The target is a dinitrogenase iron-molybdenum cofactor biosynthesis domain-containing protein from Gammaproteobacteria.

Target sequence: MELPDVERIGFGVIADKDEHAPVFSHSDRFWIVDLKRRKEVIWSEYRDNPYVQTCKEKYPNPSAIGDHPCDEELEIYRKIGEMLKDCKYVSGQNFGNYAADALEAAGTEAMMNFSHQPQEWVDSLIEARGYAGYRD

Starting minibinder sequence: MKILKGLSEEEIKAIKKLFKENPKIKEQVIIAYGLVQYFKRKGASREERVKIAEKALENLKRKISKRRYNLLARALKKGLILEPLFEED

Modelled complex:
Amino acid sequence: MELPDVERIGFGVIADKDEHAPVFSHSDRFWIVDLKRRKEVIWSEYRDNPYVQTCKEKYPNPSAIGDHPCDEELEIYRKIGEMLKDCKYVSGQNFGNYAADALEAAGTEAMMNFSHQPQEWVDSLIEARGYAGYRD
Amino acid sequence: MKILKGLSEEEIKAIKKLFKENPKIKEQVIIAYGLVQYFKRKGASREERVKIAEKALENLKRKISKRRYNLLARALKKGLILEPLFEED
């Protein structure tokens, strides 16, 4: 595999702490990062999550396989996916299966991880560029 | 040119076949491996690294067979050095 020139990564975050939201759909906003050559962040922005209040109040738990989410919940996930479709990856601590499916359907990939800090995930990618799987 | 300790020749061949056929899966495994190595360098205990590995591979449970998932999960949880698997032949 060759090193990507620019990768766009989205992070679901809690606004006042810039930490991964524990449940992705409960993110206050999304932090979007352009990472150049797995070396440095060259650009970033925040996108507000207009569905955060609804998700926290009506859909407080991630949906599991076998759940039957209502049409409103599925449409919210589709809209979040549309907001993030330009991302190669979307990082979060926990995704419900239907939220993850919506992100995949939009053309991105939900990446679960134990990190509290989006910067830790970014730093791990920078360190990994030297693995034999990537060519400079 | 290290030999991969802890994996049989058949297991190595199976993983390399999976990666050749599925470049997206290969990249996701590299990313998961990188997270485990990152936290190991930051002083995470073996028990913590097991949890980190499980979490980082969670989305693969829906994308590959149980047998393939269990193989990759075992390799990451044991802390095996997997970098030679990422090289193209």
């Amino acid at each position: 595999m060759e090193l990507p020139d620019v990768e766009r990564i989205g992070f679901g975050v809690i606004a006042d702490k810039d930490e991964h939201a524990p449940v992705f759909s409960h993110s206050d906003r999304f932090w979007i990062v352009d990472l150049k050559r797995r070396k440095e962040v060259i650009w970033s922005e925040y996108r507000d999550n207009p569905y955060v209040q609804t998700c926290k109040e009506k859909y407080p738990n991630p949906s599991a396989i076998g759940d039957h989410p209502c049409d409103e919940e599925l449409e919210i996930y589709r809209k979040i996916g549309e907001m993030l479709k330009d991302c190669k990856y979307v990082s979060g601590q926990n995704f419900g299966n239907y939220a993850a499916d919506a992100l995949e359907a939009a053309g991105t990939e939900a990446m679960m991880n134990f990190s509290h800090q989006p910067q830790e995930w970014v730093d791990s990618l920078i360190e990994a560029r030297g693995y034999a799987g990537y060519r400079d | 040119m290290k030999i991969l300790k802890g994996l049989s020749e058949e297991e190595i061949k199976a993983i390399k076949k999976l990666f050749k056929e599925n470049p997206k899966i290969k990249e996701q495994v590299i990313i998961a491996y990188g997270l485990v190595q990152y936290f190991k360098r930051k002083g995470a205990s073996r028990e913590e690294r097991v949890k980190i590995a499980e979490k980082a591979l969670e989305n693969l449970k829906r994308k590959i067979s149980k047998r393939r998932y269990n193989l990759l999960a075992r390799a990451l949880k044991k802390g095996l050095i997997l970098e030679p698997l990422f090289e193209e032949d």

Every structure and every effect on binding described here comes from computation rather than experiment.

## Variant 1

Q: Could you help me understand how Glu27Asp and Leu35Glu affect the binder's recognition of the target?

A: Predicted recognition improves. Both edits sit in binder helix 2. Asp27 keeps its predecessor's contacts, including salt bridges to target Arg38 and Lys88. Leu35 lay against target Trp121 and Ser124, whereas Glu35 hydrogen-bonds to Ser115 and the backbone of Phe114 and Ser115. That loop plausibly suits a carboxylate. This variant becomes the reference, on which further edits are made and judged.

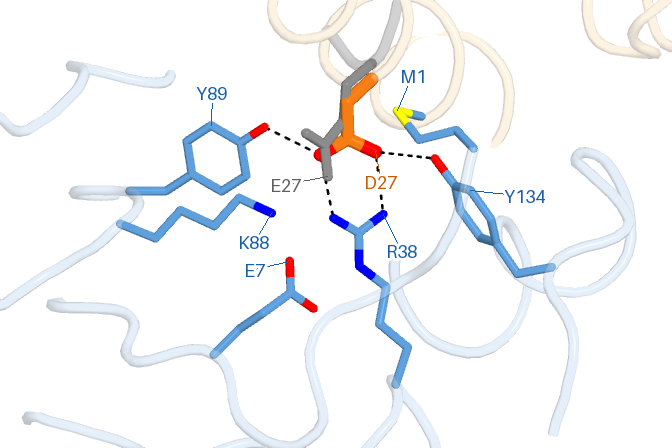
Glu27Asp, with the old side chain gray, the new one orange, and target residues including Arg38, Lys88 and Tyr89 blue. Throughout, dashed lines are the polar contacts of just the one model drawn; the text counts only contacts that most of the models share.

## Variant 2

Q: What do Ile30Glu and Glu35Thr do to affinity?

A: They lower predicted affinity sharply. Binder Thr35 gives up the loop hydrogen bonds for one to target Ser124. Glu30 bonds to the backbone of target Ala132, but puts a charge where isoleucine covered Ala128 and Ala132. Either change could be costly.

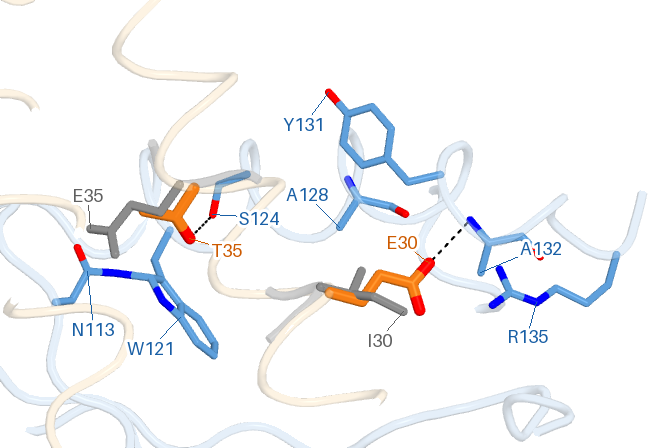
Glu35Thr and Ile30Glu near target Asn113, Ser124, Ala128 and Ala132.

## Variant 3

Q: Pick the word for binding with Ile52Leu and Lys55Trp: stronger or weaker?

A: Weaker, by prediction. In binder helix 3, Leu52 still meets target Phe114. Trp55 keeps lysine's bond to the target's Gln93 backbone but loses the one to Asn94. Binder Ile30 and Ile31 also shed contacts, so the bulky ring may disturb the wider fit.

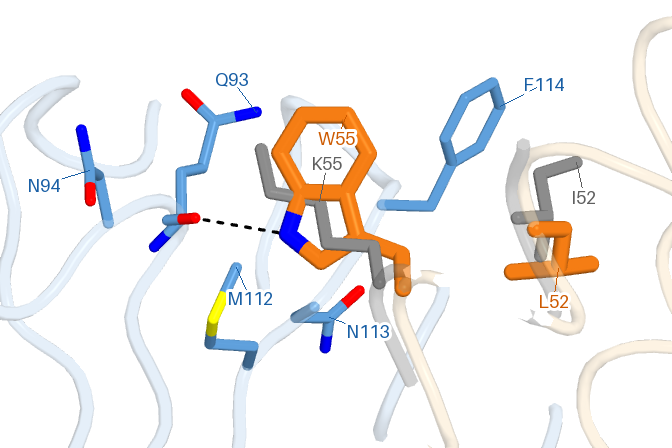
Lys55Trp and Ile52Leu near target Gln93, Asn94 and Phe114.

## Variant 4

Q: How do Asp27Glu, Phe39Tyr and Ala56Leu affect recognition?

A: Modelled recognition suffers badly. Binder Glu27 keeps its salt bridges but loses hydrogen bonds to target Tyr89 and Tyr134. Tyr39 adds bonds to target Ser115 and Glu120, and Leu56 reaches target Asn113, where alanine only grazed Met112. Added bulk at binder position 56 may offset the new contacts.

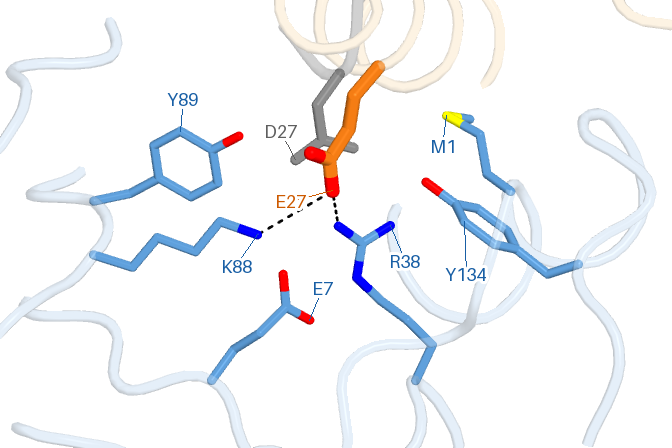
Asp27Glu near target Arg38, Lys88, Tyr89 and Tyr134.

## Variant 5

Q: What happens to affinity with Lys24Phe, Ala56His and Glu88Ala?

A: Computed affinity falls steeply. Binder Phe24 covers target Tyr89 and Glu109 through Met111, a patch lysine scarcely reached, and His56 meets target Asn113 and Phe114. However, Ala88 loses a bond to the target's Met1 backbone, and binder Asp27 loses its bridge to target Lys88. The new rings may unsettle the existing fit.

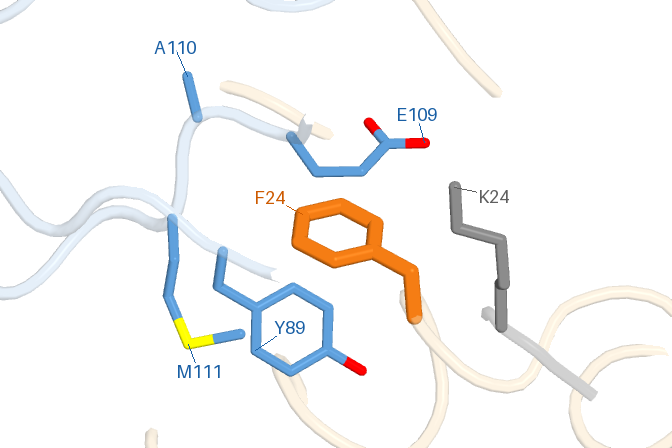
Lys24Phe near target Tyr89, Glu109, Ala110 and Met111.

## Variant 6

Q: Is binding stronger or weaker with Glu35Leu and Asn59Ser?

A: Weaker, in the model. Binder Leu35 returns to target Trp121, with a side chain unable to hydrogen-bond to the loop. The short Ser59 loses asparagine's bond to the target's Ala110 backbone. This suggests that these polar contacts matter, without separating their contributions.

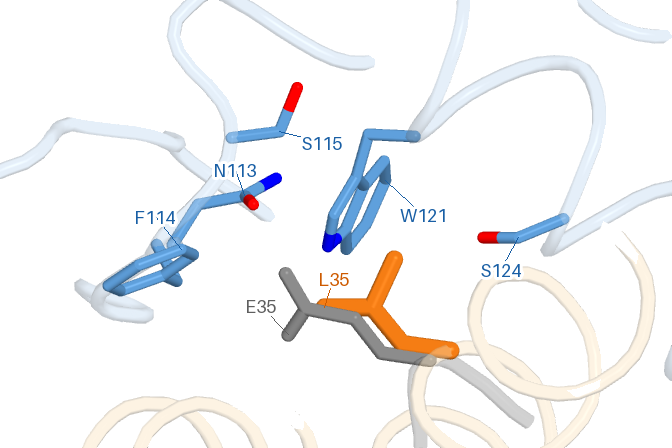
Glu35Leu near target Phe114, Ser115 and Trp121.

## Variant 7

Q: Can you tell me how Lys26Val, Asp27Trp and Arg41Asn affect recognition?

A: Predicted recognition suffers greatly, and the binder cannot be placed reliably. In the reference, Lys26 touches target Met1, Asp27 pairs with target Arg38 and Lys88, and Arg41 pairs with target Glu127. Removing complementary charges from both ends of this stretch of helix is a likely cause.

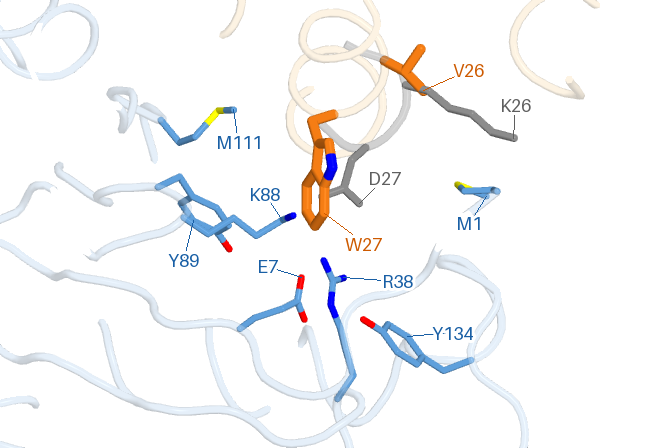
Asp27Trp and Lys26Val with target Met1, Arg38, Lys88 and Tyr89.

## Variant 8

Q: What do Lys24Ile, Asp27Glu and Arg62Leu do to affinity?

A: They lower expected affinity a great deal. Binder position 24 stays marginal to the interface, and Glu27 again lacks the bonds to target Tyr89 and Tyr134. Leu62 forfeits arginine's salt bridges to target Asp101 and Glu104, an acidic patch that probably wants a positive partner.

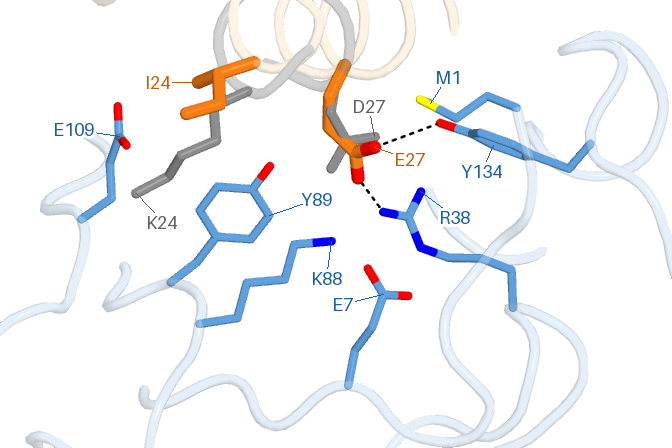
Asp27Glu and Lys24Ile near target Arg38, Tyr89, Glu109 and Tyr134.

## Variant 9

Q: Stronger or weaker: which describes binding with Ile25Val and Glu35Pro?

A: Much weaker, by prediction, with no dependable binding arrangement. Binder Ile25 had no consistent target contact, so suspicion falls on Pro35. Proline cannot replace glutamate's hydrogen bonds to the target loop, and it tends to distort helices.

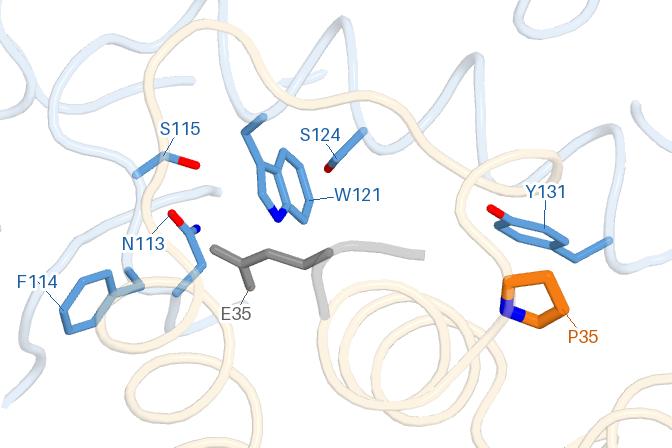
Glu35Pro, overlaid on the reference pose, near target Phe114, Ser115 and Trp121.

## Variant 10

Q: How does recognition respond to Asp27Val, Gln28Arg and Glu35Asp?

A: It suffers severely in the model, which yields no trustworthy complex. Binder Val27 removes the charge facing target Arg38 and Lys88, Arg28 adds one where glutamine met target Met111, and Asp35 may be too short to reach the loop. Their individual effects remain unknown.

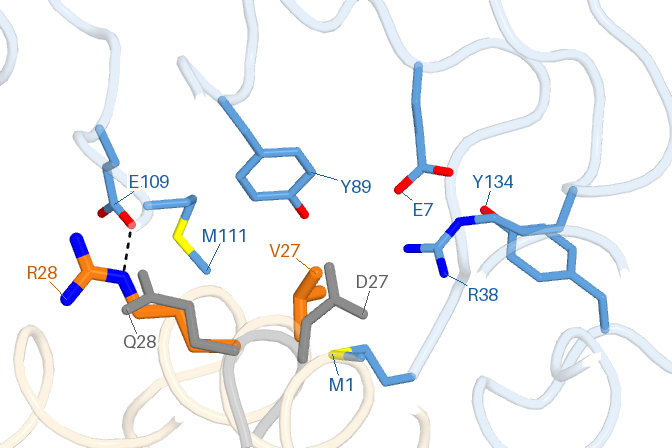
Asp27Val and Gln28Arg with target Arg38, Tyr89, Glu109 and Met111.

## Variant 11

Q: Where do Ala56Glu and Glu88Asp take affinity?

A: Far lower, as computed. Binder Asp88 preserves the bond to the target's Met1 backbone. Glu56 only skims target Met112 through His116, while binder Ile30 and Ile31 lose contacts. A larger side chain again seems hard to accommodate at 56, and this one brings an unpaired charge.

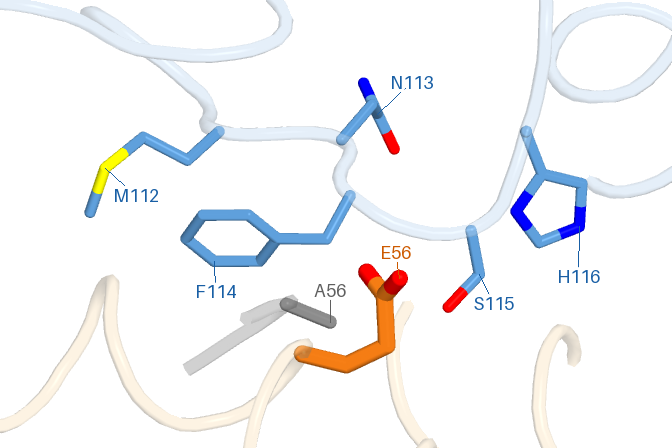
Ala56Glu beside target Met112 through His116.

## Variant 12

Q: Would you call binding with Lys55Tyr and Asn59Trp stronger or weaker?

A: Weaker is the prediction. The binder's new rings rest along target Met111 through Phe114, but the old hydrogen bonds to Asn94 and the backbone of Gln93 and Ala110 disappear. Aromatic bulk appears a poor substitute for polar side chains here.

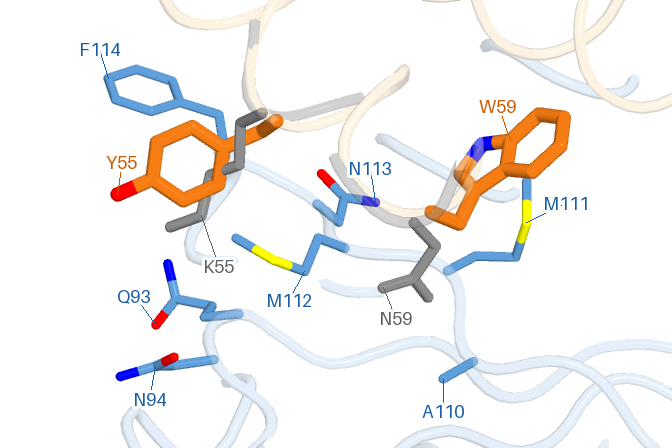
Lys55Tyr and Asn59Trp near target Gln93, Asn94, Ala110 and Met112.

## Variant 13

Q: Could you explain the effect of Pro23Ala and Glu83Ile on recognition?

A: Predicted recognition suffers. Binder position 23 remains peripheral, and Ile83, in helix 5, touches target Tyr131 as glutamate did. The binder shifts, and its Asp27 loses the bridge to target Lys88. The contacts do not reveal which edit moves it.

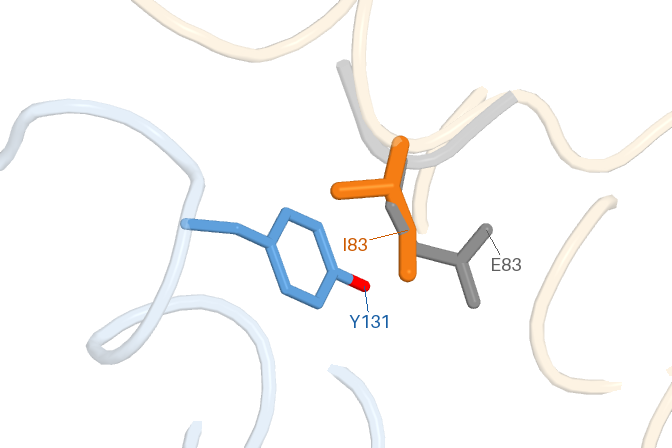
Glu83Ile beside target Tyr131, with the old binder overlaid on the new pose.

## Variant 14

Q: What do Gln28Asn, Ile52Val and Ile81Asn do to affinity?

A: They raise predicted affinity. Binder Asn28 trades contact with target Met111 for a hydrogen bond to Glu109. Val52 still meets target Phe114, and loop position 81 stays off the interface. Binder Ile30, Glu83 and Phe86 gain contacts with target Tyr131, perhaps outweighing Asp27's lost links to target Lys88 and Tyr134. No edit can be credited alone, and all three enter the new reference.

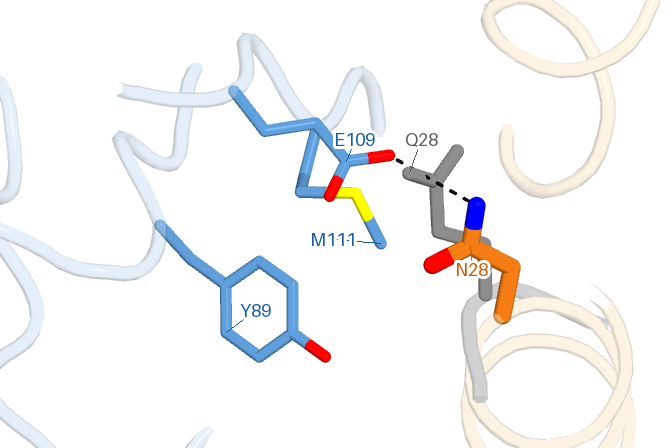
Gln28Asn near target Tyr89, Glu109 and Met111.

## Variant 15

Q: Pick the word for binding with Asp27Glu, Ile31Asn and Glu58Gln: stronger or weaker?

A: Neither; predicted binding is about equal. Binder Glu27 regains target Lys88 and Tyr134, and Gln58 stays on target Met112. Asn31 exchanges much of isoleucine's hydrophobic packing for hydrogen bonds to target Arg38 and Tyr89. Gains and losses may cancel, and the reference stands.

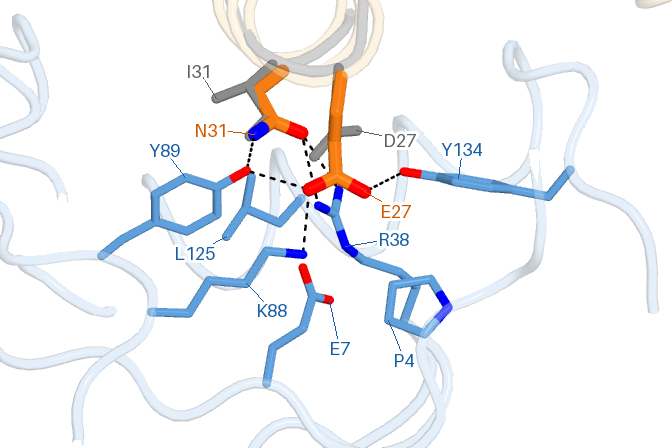
Asp27Glu and Ile31Asn near target Arg38, Lys88, Tyr89 and Leu125.

## Variant 16

Q: How do Gln37Ser and Glu58Trp bear on recognition?

A: Modelled recognition looks essentially the same. Binder Ser37 newly touches target Glu127, and Trp58 extends from target Met112 to Phe95 and Ala100, while binder Lys55 loses its bond to target Asn94. The extra packing brings no clear benefit, so neither edit is kept.

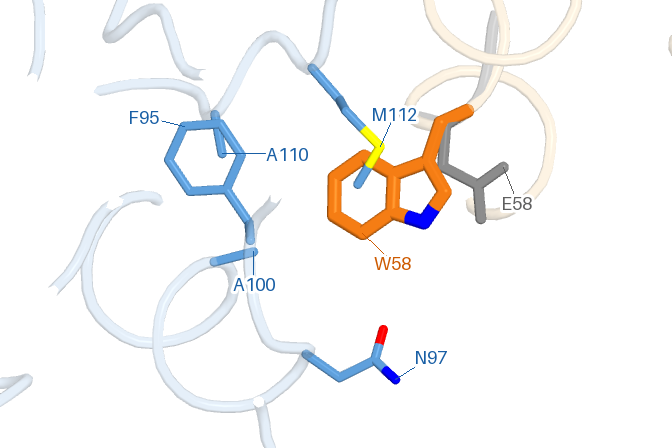
Glu58Trp near target Phe95, Ala100 and Met112.

## Variant 17

Q: What becomes of affinity with Asn59Tyr, Arg62Lys and Glu83Asp?

A: Expected affinity drops sharply. Binder Tyr59 swaps a hydrogen bond to target Glu109 for packing, Lys62 loses the bridge to target Asp101, and Asp83 loses the bond to target Tyr131. The latter two edits conserve charge, which suggests that reach and geometry also matter.

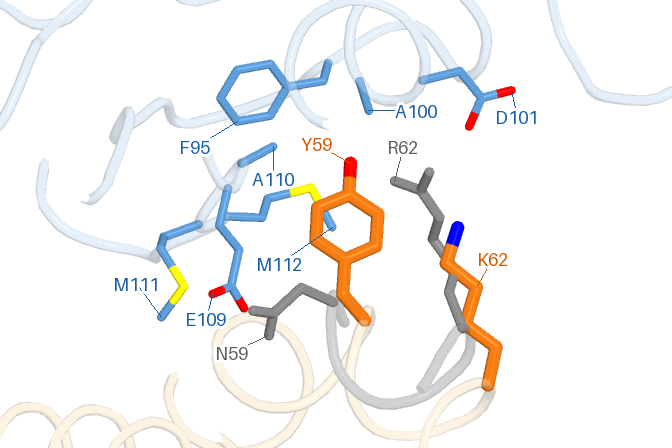
Asn59Tyr and Arg62Lys near target Phe95, Asp101 and Glu109.

## Variant 18

Q: Do Asn28Trp, Tyr38Lys and Asn59Val make binding stronger or weaker?

A: Weaker, as modelled. Binder Trp28 and Val59 replace hydrogen bonds to target Glu109 with packing. Lys38 stays by tyrosine's old partners, bonding to target Ser124 and the Glu120 backbone, but binder Glu35 loses its loop bonds. These polar losses probably outweigh the gains.

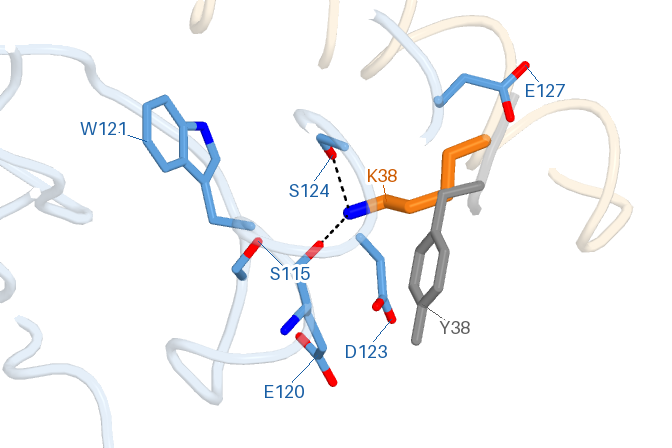
Tyr38Lys near target Glu120, Asp123 and Ser124.

## Variant 19

Q: Can you help me see what Glu35Tyr and Glu83Leu mean for recognition?

A: Predicted recognition suffers. Binder Tyr35 bonds to target Asn113 and the Ser115 backbone, but loses the bonds to the Phe114 backbone and Ser115 side chain. Leu83 touches target Tyr131 and Ala132 without glutamate's hydrogen bond. Neither seems to replace a carboxylate fully.

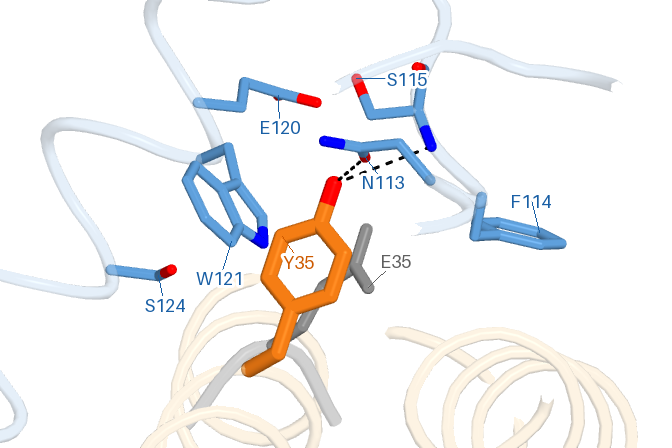
Glu35Tyr near target Asn113, Phe114, Ser115 and Trp121.

## What the target wants

The best design is variant 14, which carries Glu27Asp, Gln28Asn, Leu35Glu, Ile52Val and Ile81Asn. It has a confidently modelled interface and is predicted to bind far better than the start.

Final sequence: MKILKGLSEEEIKAIKKLFKENPKIKDNVIIAYGEVQYFKRKGASREERVKVAEKALENLKRKISKRRYNLLARALKKGLNLEPLFEED

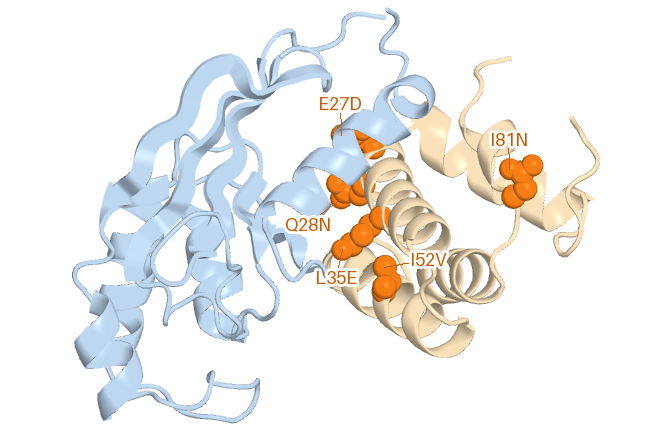
The final complex, with the target pale blue, the binder pale orange and side chains that differ from the start as orange spheres.

The predictions favor an interface carried by binder helices 2 and 3, although each preference is inferred from edits made in combination. The clearest is glutamate at 35, hydrogen-bonded to the target loop at Phe114 and Ser115; every variant that replaces it fares worse. Binder position 27 favors an acid facing target Arg38, with aspartate retained and glutamate tolerated in one setting. Asparagines at 28 and 59 suit target Glu109, arginine at 62 suits target Asp101, and glutamate at 83 suits target Tyr131.

Among these polar contacts, binder Ile30, Ile31, Tyr38, Phe39 and Val52 supply packing, though position 31 can accept asparagine alongside other edits, and position 58 is permissive. The predictions favor keeping 56 small and avoiding aromatics at 55 and 59, proline at 35 and hydrophobic residues at 27. On this target, trading polar contacts for extra bulk generally lowers predicted binding.